Designing a minibinder against a phage CI repressor-like protein

The site on this target, a bacteriophage CI repressor N-terminal domain-containing protein from Desulfolithobacter dissulfuricans, is a largely helical surface where aromatic and aliphatic side chains lie among charged ones. A binder has to cover the oily parts while leaving the polar groups with water or a suitable partner. All structures and binding effects described here come from models, and none is an experimental finding.

Target sequence: MTFEKIWERIKNETKINNFTELARVAKTTHQYVSRKKKANDFPIKWAYLVAKKYGLSTEWILTGKGPKRLDQQTTRESYENEFLELVDEWLTELTRKEPRRAEWFRYQFEDSFPGFKEWMKRREAQGQGEGDTNRNVA

Starting binder, 64 residues in three helices: SSLEEFLKFVKFVSYSIMEFFGVSPETRRIIEDLLRRLMEAKTDEERGRLVHELVSVLRAVIAQ

The predicted pose of the binder on its target:
Amino acid sequence: MTFEKIWERIKNETKINNFTELARVAKTTHQYVSRKKKANDFPIKWAYLVAKKYGLSTEWILTGKGPKRLDQQTTRESYENEFLELVDEWLTELTRKEPRRAEWFRYQFEDSFPGFKEWMKRREAQGQGEGDTNRNVA
Amino acid sequence: SSLEEFLKFVKFVSYSIMEFFGVSPETRRIIEDLLRRLMEAKTDEERGRLVHELVSVLRAVIAQ
Repeated sequence: MTFEKIWERIKNETKINNFTELARVAKTTHQYVSRKKKANDFPIKWAYLVAKKYGLSTEWILTGKGPKRLDQQTTRESYENEFLELVDEWLTELTRKEPRRAEWFRYQFEDSFPGFKEWMKRREAQGQGEGDTNRNVA
Repeated sequence: SSLEEFLKFVKFVSYSIMEFFGVSPETRRIIEDLLRRLMEAKTDEERGRLVHELVSVLRAVIAQ
């Protein structure tokens, strides 16, 4: 996602309307904000600080995905699936780019978590996401 | 429990990502604080917020 899309989400949901105000919330300078805009890079720390101040989701600020505001609609299945999706995406990319490192991680993981596949099966038996589990992470 | 197993998995993966990519001390502190708060959280609403925050930080680590 681009700096501009993140900035538009912030402007639409907060009282932050210019880079001076963003810099204040982010505990940085206007000059550094302008530099990051030119680099098309929005630091995670800034999104984290904005989210905390305005009761927003850091993920939504950065990506536009997930709940916009912190409310009571976030379910256990939802945040479990989000984390599993991150892991699947990371390991898929790692397997393609650095297969030796991916194999080493897979070995460490299976050694550390021999029950993970059973955890996945038990979670799905509880009615979470039946029919949509096509990932090969577990 | 199923929740306890998930939380252990989250911690393991988070540390693995930090080791694979290297992170600044500031980023490590943010991730460790999120993990601690996640382990201490008492509701799914709170855990959901913390997982959202953690995932976003980890994605930036992977993307650097």

In the starting model, binder helix 1 lays a row of phenylalanines across the target's hydrophobic face, while helix 3 runs past target Y79, E82 and L86. Each round changes the reference, the leading design at that point, and is compared with it. The starting binder is the first reference.

1. The changes are S2→A, E26→L and R49→K. Binder S2 hydrogen-bonds to target W119, E26 forms a salt bridge with target K45, and R49 has no stable partner. Computed binding holds level, and the changes are dropped. A2 only grazes W119, L26 rests against K45, and K49 brushes target Q72. The lost polar bonds may be worth little because water competes for them.

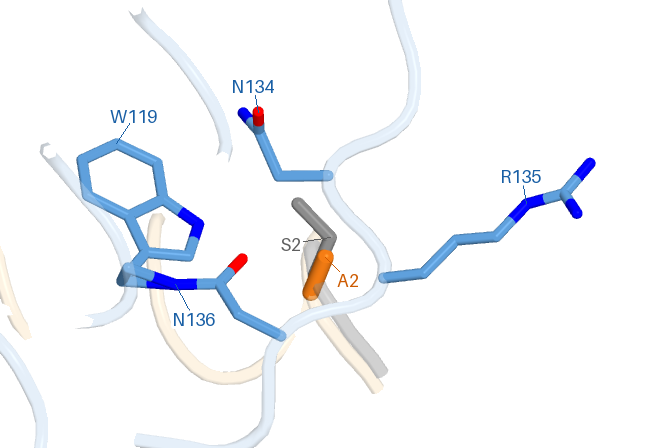
S2→A near target W119, with the old binder superposed on the new pose; in the close-ups the old side chain is gray, the new one orange and target residues blue. The close-ups each come from a single predicted structure, whose polar contacts are dashed; the text goes by what most predictions agree on, which may be fewer bonds.

2. Next come S2→N, L3→V and E53→S. Besides the bonds from binder S2 to target W119, the old residues offer L3 against target R76 and a glancing contact from E53 to target Y48. The prediction is essentially unchanged, so the reference stays. N2 keeps a backbone hydrogen bond to W119, V3 still reaches R76, and S53 has no lasting contact. These edge positions seem to accept some variation.

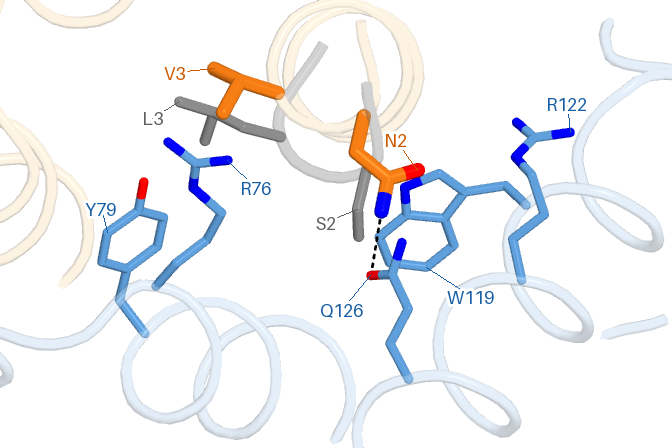
S2→N and L3→V with target R76, Y79 and W119.

3. V51→I adds one carbon to a helix 3 side chain that leans on target Y79. The variant ties in silico and is set aside. I51 meets the same ring, so the extra carbon apparently finds little more to bury.

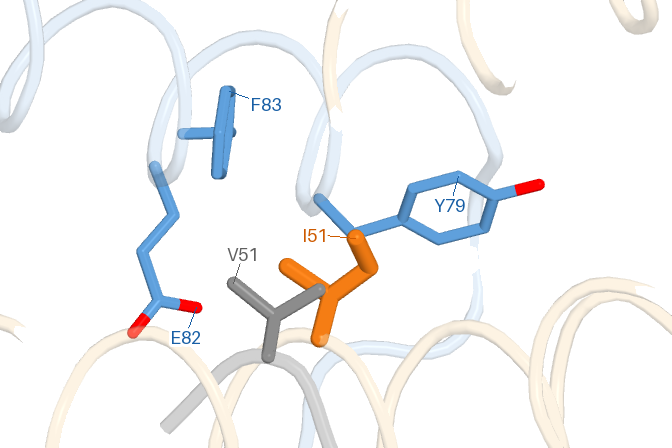
V51→I with target Y79, E82 and F83.

4. S56→A removes the hydroxyl from a binder residue in light contact with target T58 and E59. The predicted effect is neutral, and serine remains. A56 sits more firmly against both residues and binder R59 gains a salt bridge to target E59, while binder R47 loses its hydrogen bond to target Y79. Gains and losses may cancel.

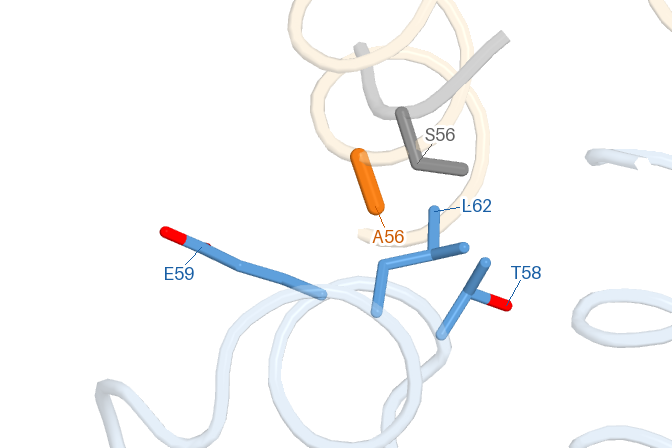
S56→A with target T58, E59 and L62.

5. D44→N takes the charge off a binder residue that lies against target R76 and Y79 and hydrogen-bonds to the tyrosine. Computed binding stays where it was, as does the reference. The amide reproduces those contacts, suggesting that the negative charge matters little despite the nearby arginine.

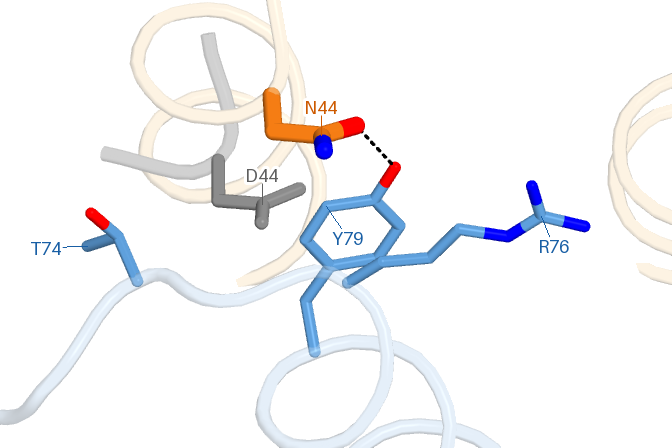
D44→N with target T74, R76 and Y79.

6. S2→P puts a proline at the start of helix 1, where the serine bonds to target W119. It comes out even in the prediction and is not kept. P2 makes no persistent target contact, which again suggests that those bonds are dispensable. Proline is also usually easy to accommodate at the beginning of a helix.

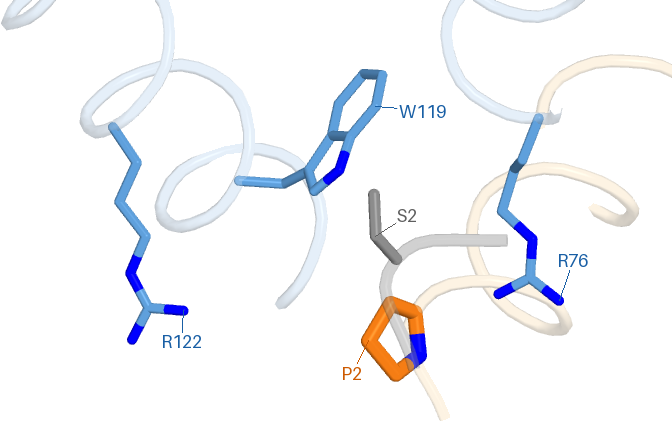
S2→P with target R76, W119 and R122.

7. This round combines S16→A, E19→R and V51→I. Binder S16 lies against target F105, E19 has no regular partner, and V51 touches target Y79. The variant outperforms the reference in silico and replaces it, carrying all three changes forward. A16 and I51 keep their predecessors' partners, R19 reaches target W104, and binder H52 gains a hydrogen bond to the backbone of target D71. Alanine favors a helix and suits a phenyl neighbor better than a hydroxyl does, while arginine can lie along a tryptophan ring. Since V51→I did nothing alone, the helix 1 changes are the likelier source of the gain, but their shares cannot be separated.

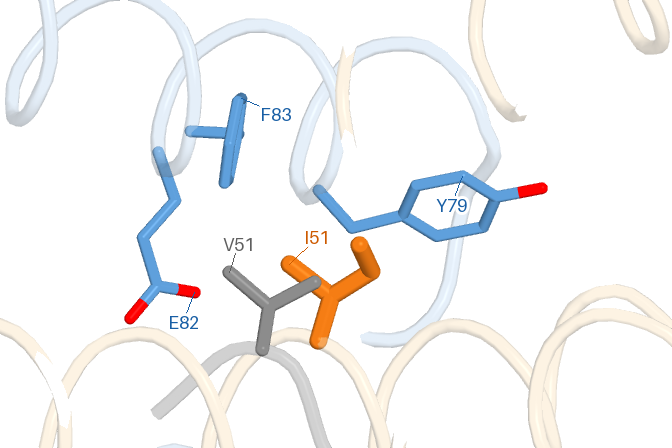
V51→I with target Y79, E82 and F83.

8. L34→I alters the branching of a helix 2 residue that just reaches target Y48. Predicted binding is about the same, and leucine stays. I34 makes fuller contact with the ring, but the added overlap is presumably too small to matter.

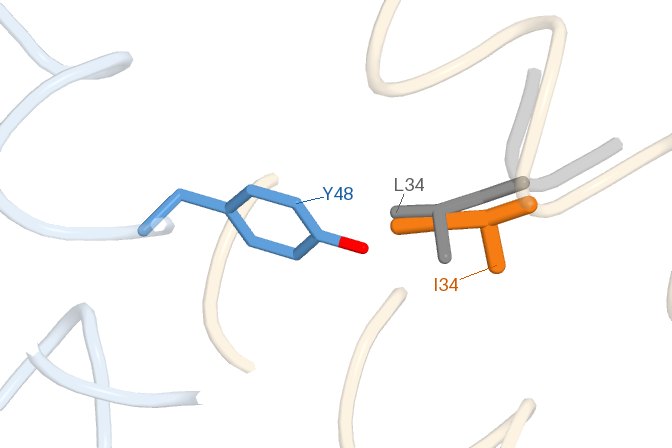
L34→I with target Y48.

9. Y15→R replaces a helix 1 aromatic that has no consistent contact with the target. The prediction hardly moves, and the change is dropped. R15 finds no partner either, as expected of a position outside the interface.

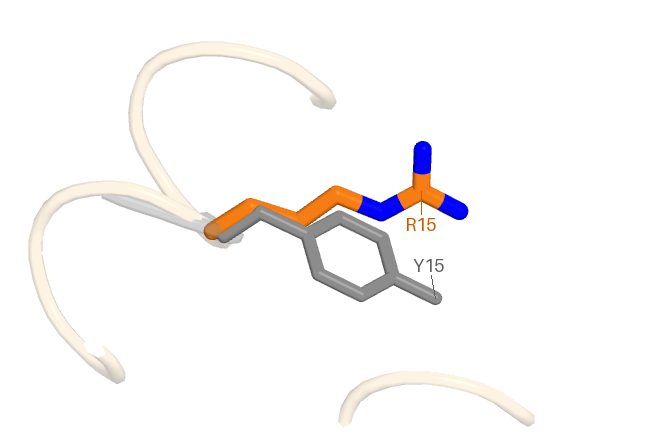
Y15→R, with no target residue close enough to draw.

10. K8→R exchanges one positive side chain for another where the binder meets target F113. The two designs finish level in silico, so lysine is retained. R8 touches the same ring, probably because either long side chain can cover it while leaving its charge in water.

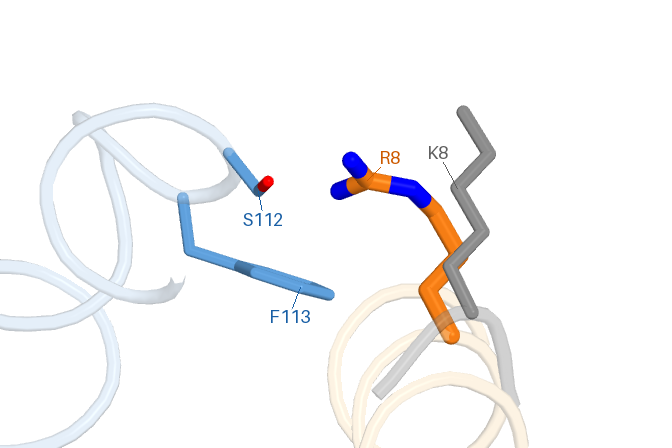
K8→R with target S112 and F113.

11. I17→V, R47→N and I51→V shorten three binder side chains. I17 rests on target W90, while R47 and I51 flank target Y79, the arginine also hydrogen-bonding to it. There is no appreciable predicted effect, and the reference stands. Each replacement keeps its aromatic partner, and N47 preserves the hydrogen bond. The smaller residues seem sufficient, and the result supports the view that isoleucine at 51 adds little.

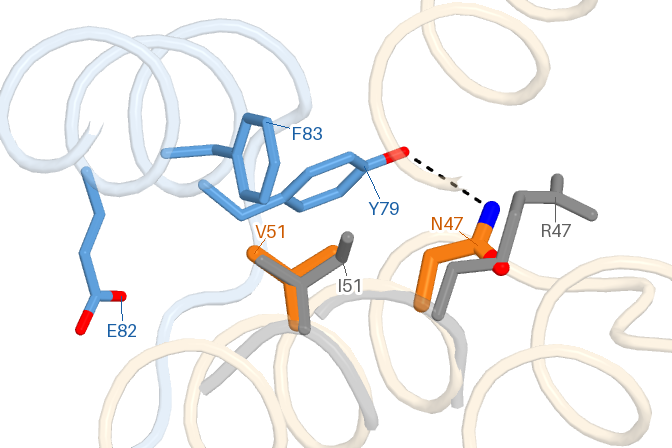
I51→V and R47→N with target Y79, E82 and F83.

12. K11→R changes a helix 1 lysine with no stable target partner. Computed binding is unmoved, and the change is not adopted. R11 keeps the charge and also stays clear of the target, so the interface has little reason to respond.

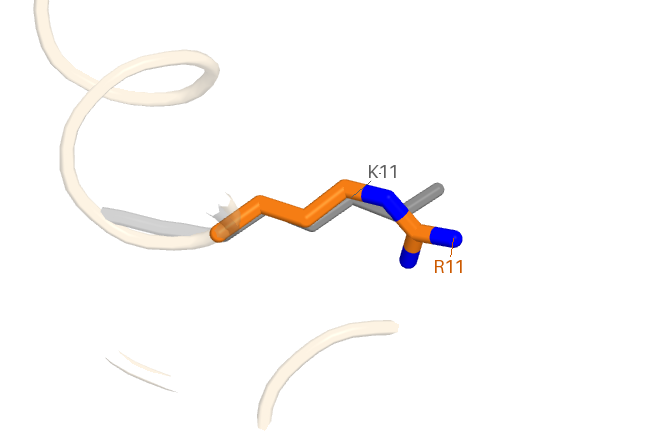
K11→R, with no target residue close enough to draw.

13. F9→N, E26→R and R59→I are made together. Binder F9 nestles among target F83, L84, V87, F109 and F116, and E26 touches target K45. Binder R59 lies along target E59 and L86 and forms a salt bridge with E89. The variant underperforms in silico and is discarded. The pose shifts, with N9 now touching target F109 and F113 and hydrogen-bonding to S112. R26 has no steady partner, I59 only skims L86, and binder R19 leaves target W104. A small polar amide is a poor substitute for a ring in an oily pocket, which makes F9→N a plausible cause. The lost salt bridge and a new positive charge near K45 could also contribute.

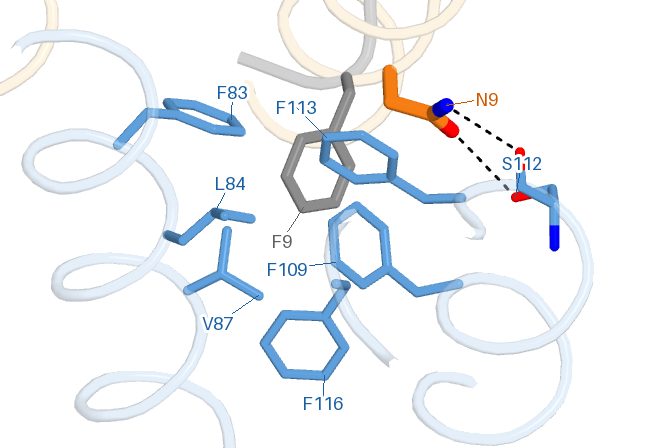
F9→N with target F83, L84, V87, F109, S112, F113 and F116.

14. The changes are F9→L, E26→L and I30→R. Binder F9 fills the pocket just described, E26 touches target K45, and I30 lies against target K45 and Y48. The design draws level in the prediction, leaving the reference in place. L9 retains only target F109 and F116, and both L26 and R30 fall out of contact. Read with round 13, this suggests that position 9 needs hydrophobic character more than a ring, although the accompanying changes differ. These helix 2 contacts appear to contribute little.

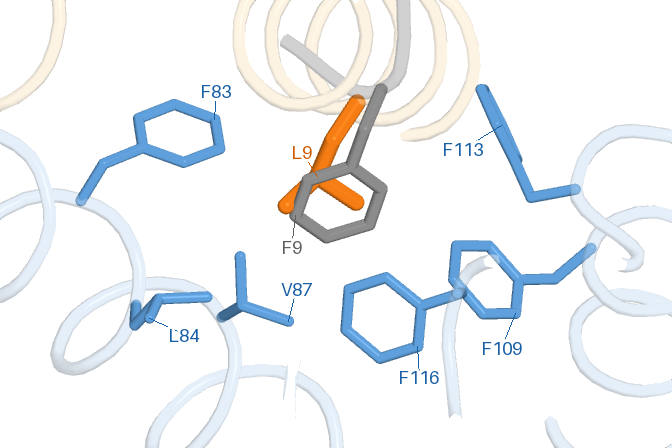
F9→L with target F83, L84, V87, F109, F113 and F116.

15. H52→S shrinks a helix 3 residue that touches target L70, D71 and E82, with hydrogen bonds to the D71 backbone and to E82. Computed binding goes up by a large margin, and this design becomes the reference. S52 keeps the L70 contact and the bond to E82 but gives up D71, so the contacts alone do not explain the gain. One possibility is that the imidazole crowds the target loop, whereas serine satisfies the carboxylate and lets helix 3 seat more comfortably.

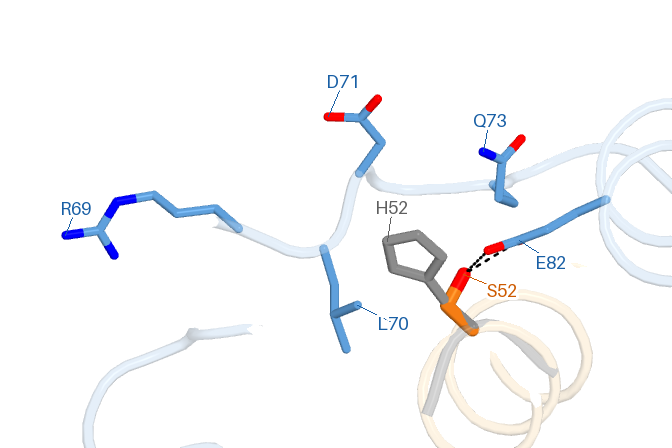
H52→S with target R69, L70, D71, Q73 and E82.

16. This round brings L3→Y, F20→Y and S56→E. Binder L3 touches target R76, and F20 sits among target W90, L94, R101 and W104. Binder S56 now hydrogen-bonds to target S57 and the backbone of T58 and E59. The variant comes out far behind in the prediction and is rejected. Y3 lies against target Y79 instead, and binder S2 and F6 lose target W119. Y20 gains target F105 and a hydrogen bond to E98 but loses W104 and the backbone bond to R101. E56 keeps some of the serine's bonds, yet brings its charge close to target E59 and E82. Repulsion is an attractive explanation, since neutral alanine was tolerated here in round 4, but either tyrosine may share the blame by disturbing helix 1.

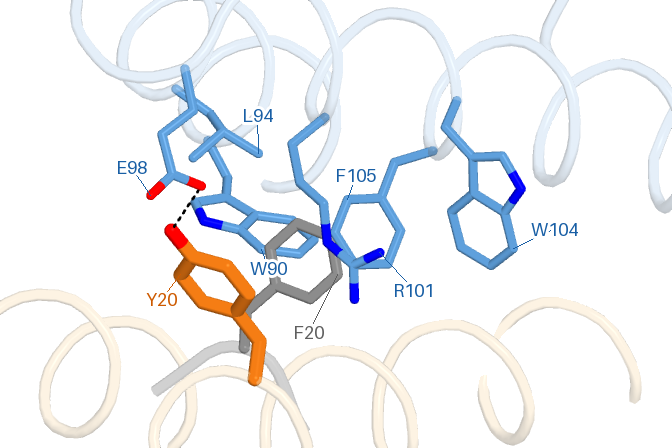
F20→Y with target W90, L94, E98, R101, W104 and F105.

17. L54→K puts a charge where the binder's leucine makes marginal contact with target F83. The predicted effect is negligible, and leucine is kept. K54 has no sustained target contact, and the one it gives up was probably too slight to count.

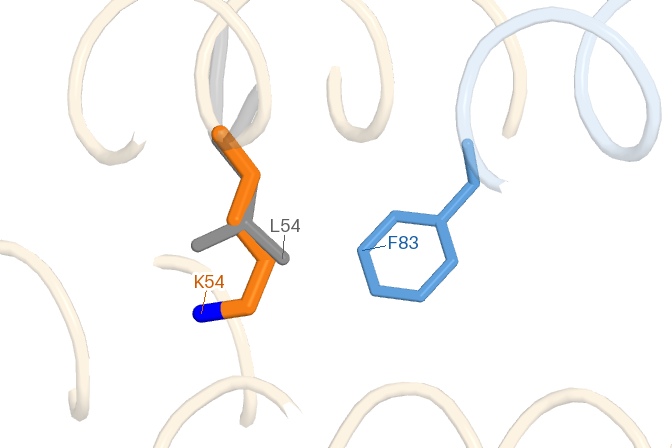
L54→K with target F83.

18. D44→M replaces the binder aspartate that touches target R76 and hydrogen-bonds to Y79. The variant is on a par with the reference in silico and is not taken up. M44 loosely brushes target Q73 through R76, and Y79, without the hydrogen bond. Together with round 5, this suggests that neither the charge nor the bond is essential.

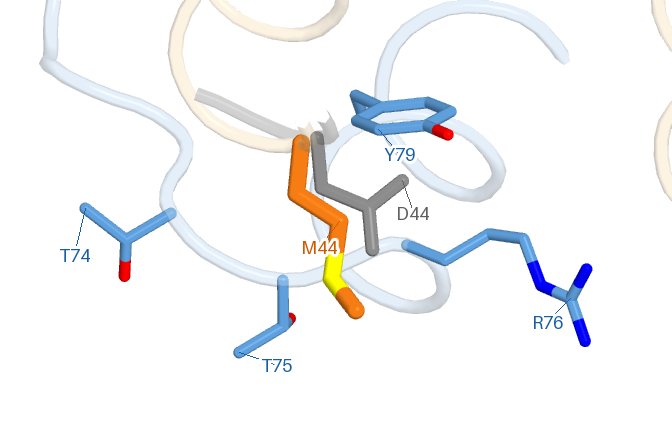
D44→M with target T74, T75, R76 and Y79.

The best design is the one from round 15, carrying S16→A, E19→R, V51→I and H52→S. It comes out far ahead of the start in the prediction, and its interface is modelled with confidence.

Final binder: SSLEEFLKFVKFVSYAIMRFFGVSPETRRIIEDLLRRLMEAKTDEERGRLISELVSVLRAVIAQ

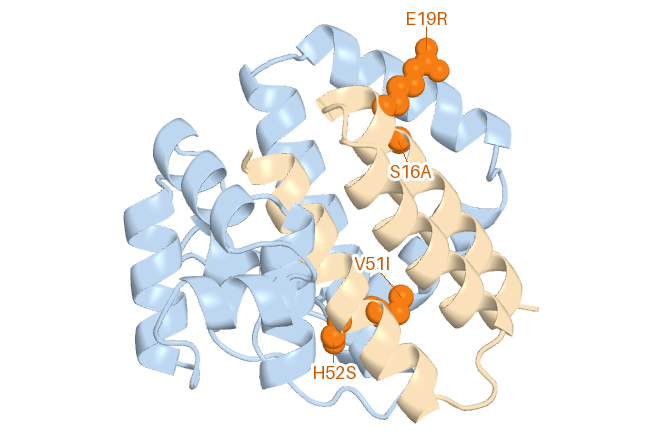
The final complex, with the target in pale blue, the binder in pale orange and side chains that differ from the start as orange spheres.

For this target, the predictions favor a continuous hydrophobic stripe on binder helix 1. F6, F9, V10, F12 and V13 cover the face around target F83, V87 and F109, while I17, F20 and F21 gather around target W90. On helix 3, V55, L58 and I62 extend the cover to target L86 and W90. Most of these were never changed, so their importance is inferred from the models. Position 9 appears to want a sizeable nonpolar side chain, and valine or isoleucine serves at 17 and 51. Alanine at 16 and arginine at 19 are favored as part of a set, although the arginine's contact with target W104 does not persist in the final model.

The clearest predicted preference is at binder position 52, where a small serine that hydrogen-bonds to target E82 is much better than histidine. Nearby, the models favor a small neutral residue at 56, and arginine at 59 supplies a partner for target E89. Binder positions 2, 11, 15, 44 and 54 tolerate the substitutions tried but gain nothing from them. The things to avoid, each inferred from a combined change, are a polar residue in the pocket at 9, a negative charge at 56 beside target E59 and E82, and possibly tyrosine at 3 or 20.